# Shaping a minibinder for malonate decarboxylase holo-[acyl-carrier-protein] synthase

How can a small helical protein grip a surface that mixes a proline-rich loop, nonpolar strand residues and scattered charges? It has to cover the greasy parts while leaving polar groups with a partner or access to water. That is the problem at this site on *Burkholderia* malonate decarboxylase holo-[acyl-carrier-protein] synthase. All structures and binding outcomes here are computational predictions, and none has been measured.

Target sequence: MSSRAPAADAPLVRHTLVRVRAQAWPALLAAHGGIGTLPFVRDWAARGWPLIVRRRSPCDAGVPLGLPLPPSAGKRRVALAAAREQIDSACALPTLADVGRQAPPAWRPTLARLRALADAHRVDCRVFGSLAWQTLTGLRYLSDESDLDVLLMPCGASSSASLFRFSSSFASSFASVSVSPSSPSVSIPQSSRAWPVPALAGASSSAAVTGAEASAPMTAQMEASASRLSRRSGSSSMPSRRDAIAPFLAALAEIDADAPMRIDGELLCADGAGVNWRELHAGGRAVAMKTATGVELVAPRTFLEAWR

Starting binder, 63 residues: GLTLEQWEILLEYYENNKDNPDLVKEVFYAQVGIKVENKELDEMKQYIKANIEALKKEEEGLQ

Backbone model:
Amino acid sequence: MSSRAPAADAPLVRHTLVRVRAQAWPALLAAHGGIGTLPFVRDWAARGWPLIVRRRSPCDAGVPLGLPLPPSAGKRRVALAAAREQIDSACALPTLADVGRQAPPAWRPTLARLRALADAHRVDCRVFGSLAWQTLTGLRYLSDESDLDVLLMPCGASSSASLFRFSSSFASSFASVSVSPSSPSVSIPQSSRAWPVPALAGASSSAAVTGAEASAPMTAQMEASASRLSRRSGSSSMPSRRDAIAPFLAALAEIDADAPMRIDGELLCADGAGVNWRELHAGGRAVAMKTATGVELVAPRTFLEAWR
Amino acid sequence: GLTLEQWEILLEYYENNKDNPDLVKEVFYAQVGIKVENKELDEMKQYIKANIEALKKEEEGLQ
């Protein structure tokens, strides 16, 4: 794993691995009372194990960090925030090559096929989730039910600063994006809530819906798919990268079908927006695009125009 | 408010992504503005269907 000197002026973006200074760790734990009693946490920094930058919550005072505990410790995700001065170094998530020796033998042919596919299409493929943390710590994270979790980014974006911005959906995926443990059995008998009256054309549904301030100000998400964010560049050599994505997804689907595990991959465009590869491959009318500000349903074409 | 097509797309999204309830709830909140708990996912589905039905009846009544 390569490590980068701490960025003095550059923001630490989601999915960056960081190491906290060992001498700062006790104070950091004290500021986040109770986490020091969790397995592995007290010695985490002294062992040289990294944390991962996560999506910022409103209450975070500093760089938002996550520490995923292994299944033996209950598979908890520890959240904390650190001052920049407390961070010693930063590096990117491991590559497919970095994780190869830590993967189960049965996974290795799939990893090799995925690496070859990524190279052939000039896709930067990074590993996160259980295999990444097993590689980073040496602790057992993988189970028989583990997914292979990957980020898929265009390689040719070295001149783009947007490589430092990733989809917000991956911040919530410290343990497992696709396998969030549901708690179905404890549901109380169906406690009804008052649902707003279904909207009628001509009857103003927006006025009758109480919609807290959080009720969507964006009703035309499909039309607003042209994300007004950073995409004001005038011209580009369109549509070369977008045209190549269908062969990539088809080949990824073949690898996934033959794989001994589920491949859970998210395509990240240069502006940091992300969509799950399965949604793009399925060909539905809309995909969930995750951004730093939330989730939007967009037409697949809108996302693919940004993925380059 | 969402159009008939937008409600239909939302139902399709729910049906195609049942195995990811956290994402489905996040999408629903973004589109509709209603926070939903996991125990309410069936009610959410029925609410989406009710809006589709209501808007279809409106279109038929205008014929």

In the starting model, binder helices 1 and 2 meet the target's Glu279, Arg285 and strand residues Ala288, Val295 and Leu297. Helix 3 and the loop before it follow the target loop from Arg193 to Ala201. Every substitution is made in the binder, and each trial is compared with the parent, the best design so far.

## Trial 1: phenylalanine in place of Glu5, glycine in place of Ala30

What follows when helix 1 gains a ring and helix 2 loses a methyl group?

Predicted binding is about the same, and the parent stays. Glu5 has no steady partner, whereas Phe5 rests against target Met222. Gly30 gives up most of alanine's contact with target Val295, and in the shifted pose binder Leu55 reaches target Ala199. Gains and losses may cancel, or each may matter little.

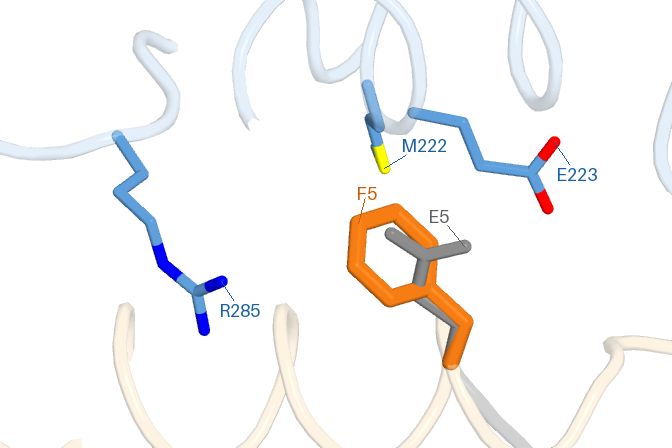
Phenylalanine (orange) in place of Glu5 (gray), with target Met222, Glu223 and Arg285 in blue. The close-ups each come from a single predicted structure, whose polar contacts are dashed; the text follows the consensus of the predictions, so the two can differ.

## Trial 2: valine in place of Glu26, tyrosine in place of Glu40, valine in place of Ala54

How does a less acidic, more hydrophobic binder fare?

The substitutions are predicted to impair binding and are dropped. In the parent, Glu26 lies against target Val295, Glu40 forms a salt bridge with target Arg193, and Ala54 grazes the target loop. The variant cannot be placed reliably. Tyrosine cannot supply the salt bridge, a plausible cost, but no single change can be blamed.

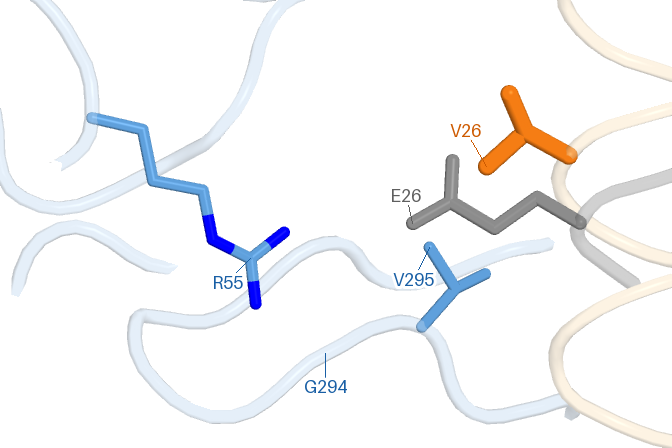
Valine in place of Glu26, with target Arg55, Gly294 and Val295.

## Trial 3: lysine in place of Tyr29

Does exchanging a ring for a positive charge on helix 2 matter?

The modelled interface is essentially no better or worse, so the parent stands. The pose shifts, but Tyr29 only brushes target Ala216 and lysine finds no lasting partner, suggesting that this position contributes little.

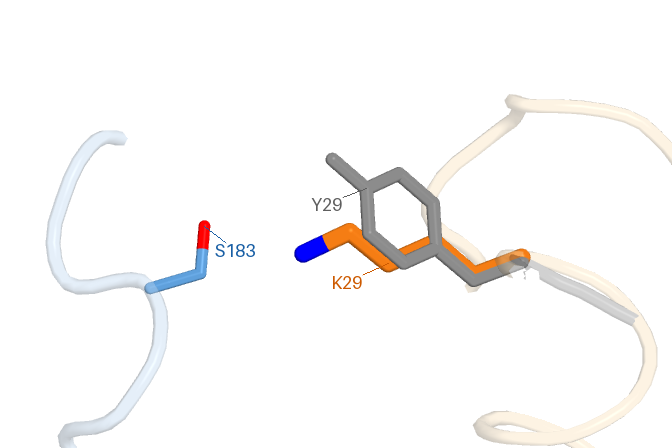
Lysine in place of Tyr29, with target Ser183.

## Trial 4: isoleucine in place of Ala30

What does a larger nonpolar side chain do at this point on helix 2?

It is predicted to destabilize the complex and is not kept. Ala30 sits against target Val295, while the isoleucine variant has no dependable pose. Since glycine is tolerated in trial 1, albeit with another change, this spot probably has room only for a small residue.

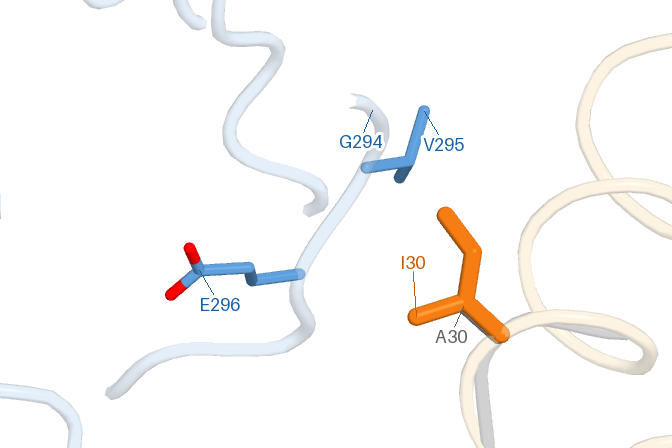
Isoleucine in place of Ala30, with target Gly294, Val295 and Glu296.

## Trial 5: glycine in place of Val32, isoleucine in place of both Ala50 and Ala54

What happens when helix 2 loses bulk and helix 3 gains it?

The modelled interface deteriorates, and the parent remains. Val32 has no consistent target contact, and both alanines skim the target loop around Pro198. The variant's placement is uncertain. Glycine might loosen helix 2, or the isoleucines might fit the loop poorly; the trial cannot separate these effects.

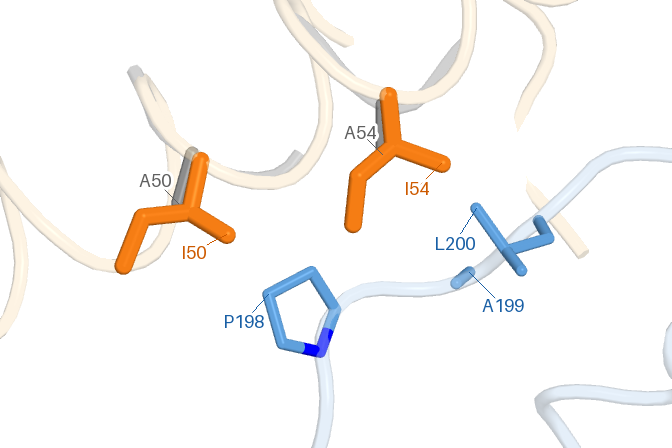
Isoleucine in place of Ala50 and Ala54, with target Pro198, Ala199 and Leu200.

## Trial 6: glutamine in place of Leu23, methionine in place of Asn51

What if a helix 2 position turns polar and a helix 3 position nonpolar?

Predicted binding holds level, and neither substitution is adopted. Position 23 trades packing against target Ala288 for a hydrogen bond to target Lys290. Met51 still touches target Pro198 but lacks asparagine's hydrogen bond to the target's Ala199 backbone. Binder Glu26 gains a salt bridge to Lys290, while binder Gln31 leaves target Leu297. The exchanges appear to balance.

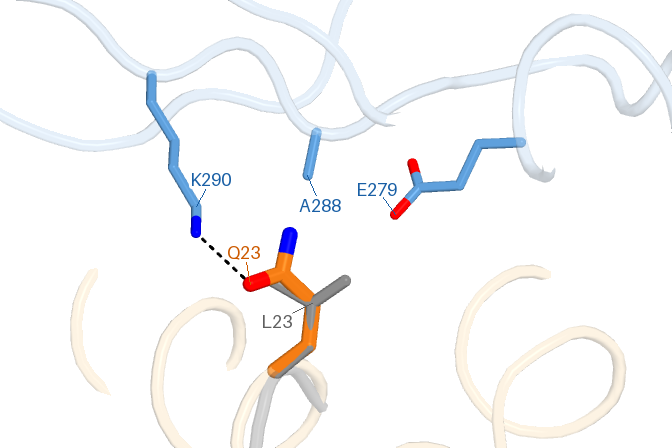
Glutamine in place of Leu23, with target Glu279, Ala288 and Lys290.

## Trial 7: threonine in place of Glu12, arginine in place of Glu26, alanine in place of Glu40

How does the complex respond to removing two negative charges and reversing a third?

The set is predicted to destabilize it and is discarded. In the parent, Glu12 and Glu40 pair with target Arg285 and Arg193 respectively, and Glu26 touches target Val295. No trustworthy pose emerges, but lost charge complementarity with the target's arginines is a reasonable explanation.

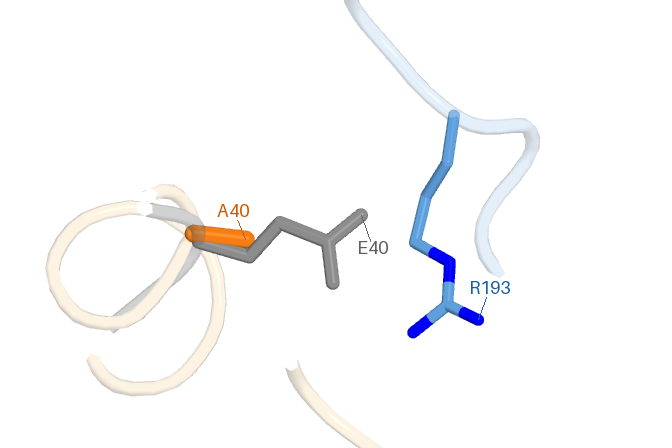
Alanine in place of Glu40, with target Arg193.

## Trial 8: leucine in place of both Glu43 and Tyr47, aspartate in place of Glu58

What comes of reshaping one face of helix 3?

This is predicted to impair binding, so the parent is retained. Its Tyr47 lies against target Trp195, Pro196 and Pro198 and hydrogen-bonds to the Pro196 backbone, while Glu43 and Glu58 touch target Trp195 and Ala201. Leucine has neither tyrosine's ring nor its hydroxyl, which may explain the result, although the variant has three changes and no reliable pose.

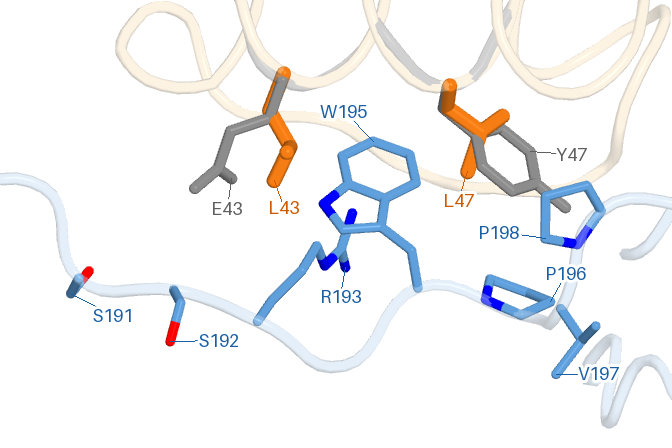
Leucine in place of Tyr47 and Glu43, with target residues including Trp195, Pro196 and Pro198.

## Trial 9: tryptophan in place of Gln6

Does a large ring early in helix 1 make a difference?

The predicted stability of the complex hardly changes, and the parent stays. Gln6 has no steady contact, whereas Trp6 meets target Ala286, Leu297 and Val298 in a shifted pose. The contacts do not explain why this extra packing brings no benefit.

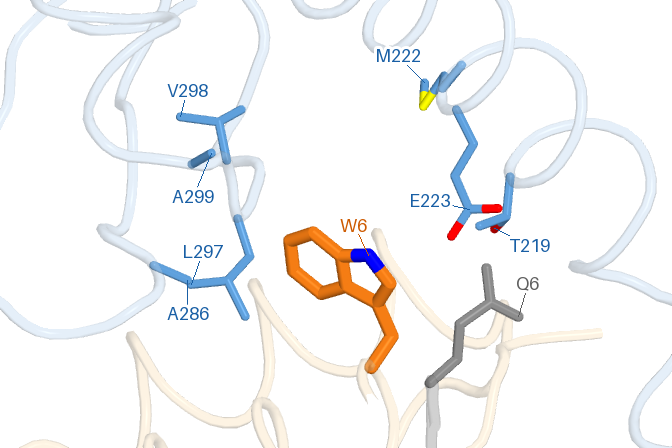
Tryptophan in place of Gln6, with target residues including Ala286, Leu297 and Val298.

## Trial 10: tryptophan in place of Glu8, phenylalanine in place of Val32

What is the effect of new aromatic residues on helices 1 and 2?

The modelled interface deteriorates, and both are left behind. Glu8 only just reaches target Arg285, and Val32 has no regular partner. With the variant's position unresolved, contacts offer little explanation. Val32 is also replaced in trial 5 and might support the binder's own fold, but it is never changed alone.

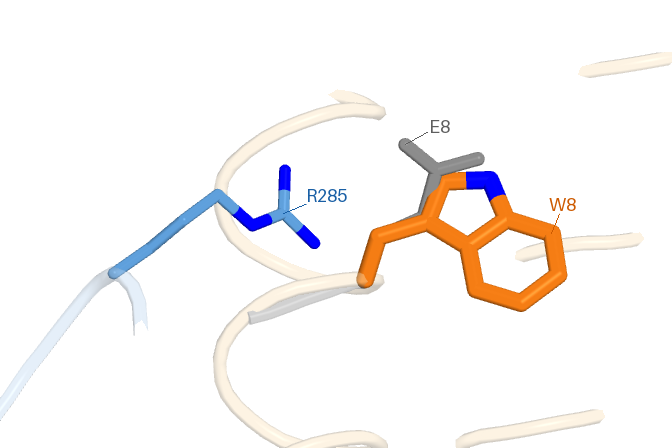
Tryptophan in place of Glu8, with target Arg285.

## Trial 11: tryptophan in place of Tyr13

What does exchanging one aromatic residue for another on helix 1 do?

It is predicted to improve binding greatly, and this design becomes the parent. Like tyrosine, Trp13 hydrogen-bonds to target Glu279 and covers target Ala288 and Leu297. The pose shifts: binder Asn17 takes over packing against Glu279, and binder Val27 and Leu55 gain contacts with target Val295 and Ala199. The broader indole ring, which still offers a hydrogen-bond donor, seems to seat the whole binder better.

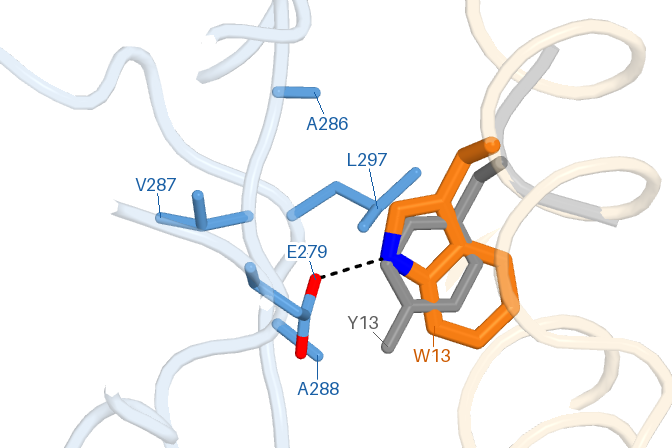
Tryptophan in place of Tyr13, with target residues including Glu279, Ala288 and Leu297.

## Trial 12: glutamine in place of both Glu43 and Glu58

What happens when two acids on helix 3 become amides?

The pair is predicted to stabilize the complex and is carried forward. Gln43 keeps the packing against target Trp195 and adds hydrogen bonds to that residue and the backbone of target Ser191. Position 58 moves from target Ala201 to Leu200, and binder Ile9 loses target Arg285 as the pose adjusts. Unlike glutamate, glutamine can donate hydrogen bonds, which may suit this loop's exposed backbone, though the credit belongs to the pair.

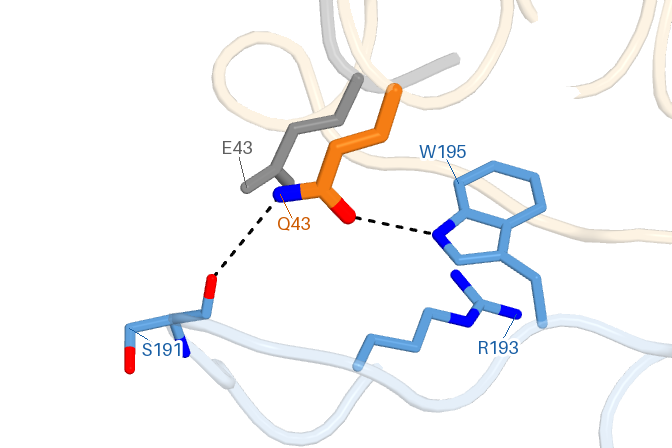
Glutamine in place of Glu43, with target Ser191, Arg193 and Trp195.

## Trial 13: tyrosine in place of Leu23, isoleucine in place of Ala54, serine in place of Leu55

How do two larger side chains and one smaller, polar one fare together?

The modelled interface deteriorates sharply, and the parent is unchanged. Position 23 leaves target Ala288 for Glu279 and Lys290, hydrogen-bonding to the former. Position 54 moves from target Leu200 to Pro198, and Ser55 loses leucine's contact with target Ala199. In the shifted pose, binder Ile9 regains target Arg285, but Val27 loses target Val295 and Asn51 loses its bond to the Ala199 backbone. Losses on both target surfaces apparently outweigh the gains.

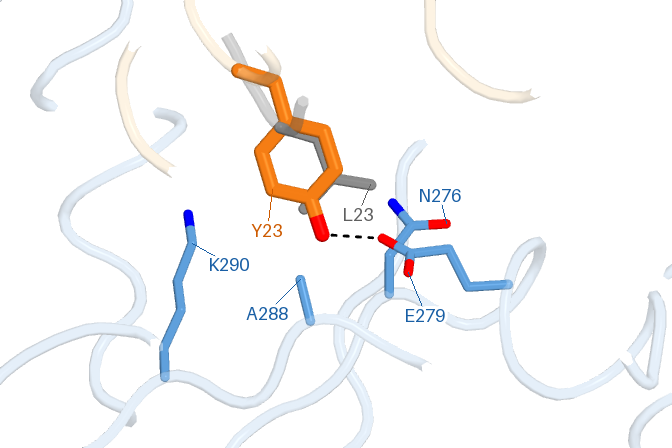
Tyrosine in place of Leu23, with target Asn276, Glu279, Ala288 and Lys290.

## Trial 14: lysine in place of Glu5, alanine in place of Trp13, glutamate in place of Val27

What results from altering two charges and removing a ring?

The combination is predicted to impair binding severely and is rejected. No credible pose is found. Glu5 has no steady contact to lose, but alanine cannot reproduce Trp13's packing or hydrogen bond, and Glu27 puts a charge where valine meets target Val295 and Leu297. Either change could disrupt the hold on this nonpolar patch.

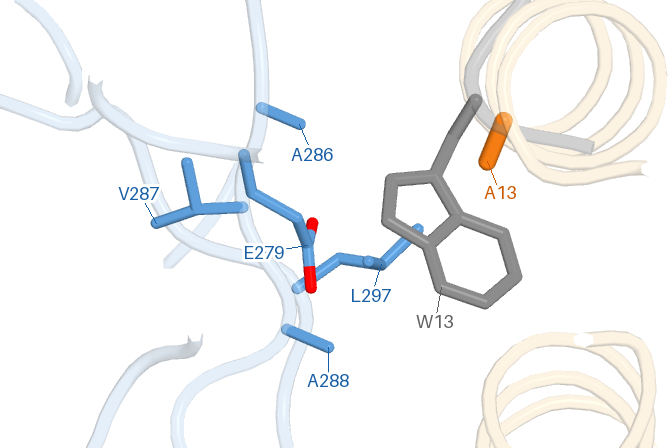
Alanine in place of Trp13, with target residues including Glu279, Ala288 and Leu297.

## Trial 15: isoleucine in place of Pro21, valine in place of both Gln31 and Ala54

What do three branched, nonpolar residues on helices 2 and 3 bring?

The modelled interface improves, and all three are kept. Position 21 has no steady target contact before or after. Val31 meets target Leu297, as glutamine does, with a wholly nonpolar side chain. Val54 adds target Ala199 to alanine's contact with Leu200. As the pose shifts, binder Ile9 returns to target Arg285 and binder Gln58 hydrogen-bonds to the Leu200 backbone. Better nonpolar matching may be responsible, but no substitution is isolated, and Val54 also appears in the unfavorable trial 2.

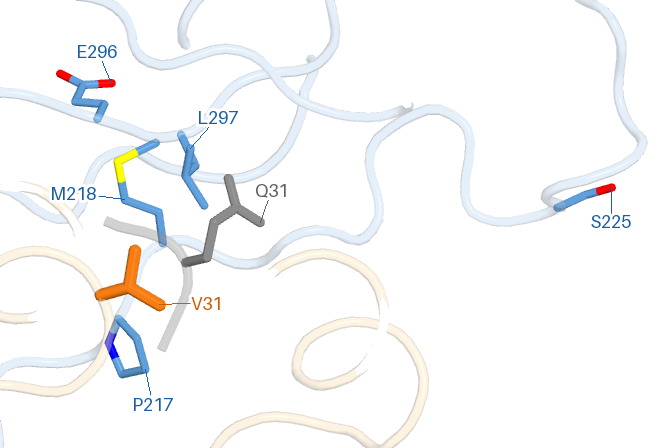
Valine in place of Gln31, with target residues including Met218 and Leu297.

## What this target wants from a binder

The best design comes from trial 15 and is predicted to bind far better than the start. It carries Trp13, Ile21, Val31, Gln43, Val54 and Gln58.

Final sequence: GLTLEQWEILLEWYENNKDNIDLVKEVFYAVVGIKVENKELDQMKQYIKANIEVLKKQEEGLQ

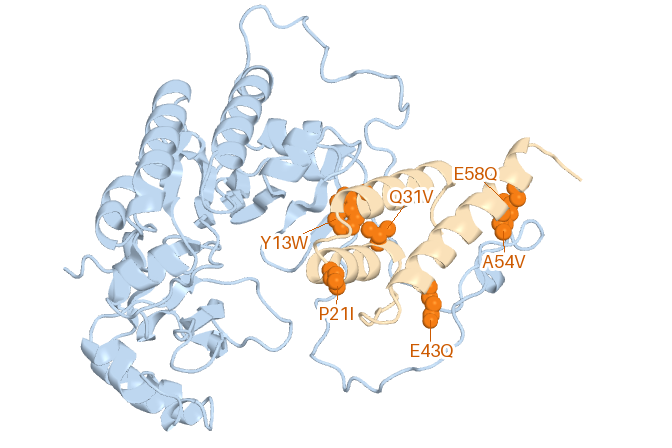
The final complex, with the target pale blue, the binder pale orange and the side chains that differ from the start as orange spheres.

Against the target's Ala288, Val295 and Leu297, the predictions favor nonpolar binder residues at 23, 27 and 31, a small one at 30 and, most clearly, tryptophan at 13, which also hydrogen-bonds to target Glu279.

Along the target loop, they favor binder Phe28, Ile34, Val36, Met44 and Tyr47 around target Trp195, with Val54 and Leu55 farther along. Binder Gln43, Tyr47, Asn51 and Gln58 supply neutral hydrogen bonds, mostly to backbone. Binder glutamates at 12, 26 and 40 pair with target Arg285, Arg55 and Arg193 respectively.

The predictions argue against bulk at position 30. With less certainty, because those substitutions come in groups, they also disfavor removing the arginine-facing acids, stripping the rings from 13 or 47, charging 27 or shortening 55. Extra contact alone, as with tryptophan at 6, need not improve predicted binding.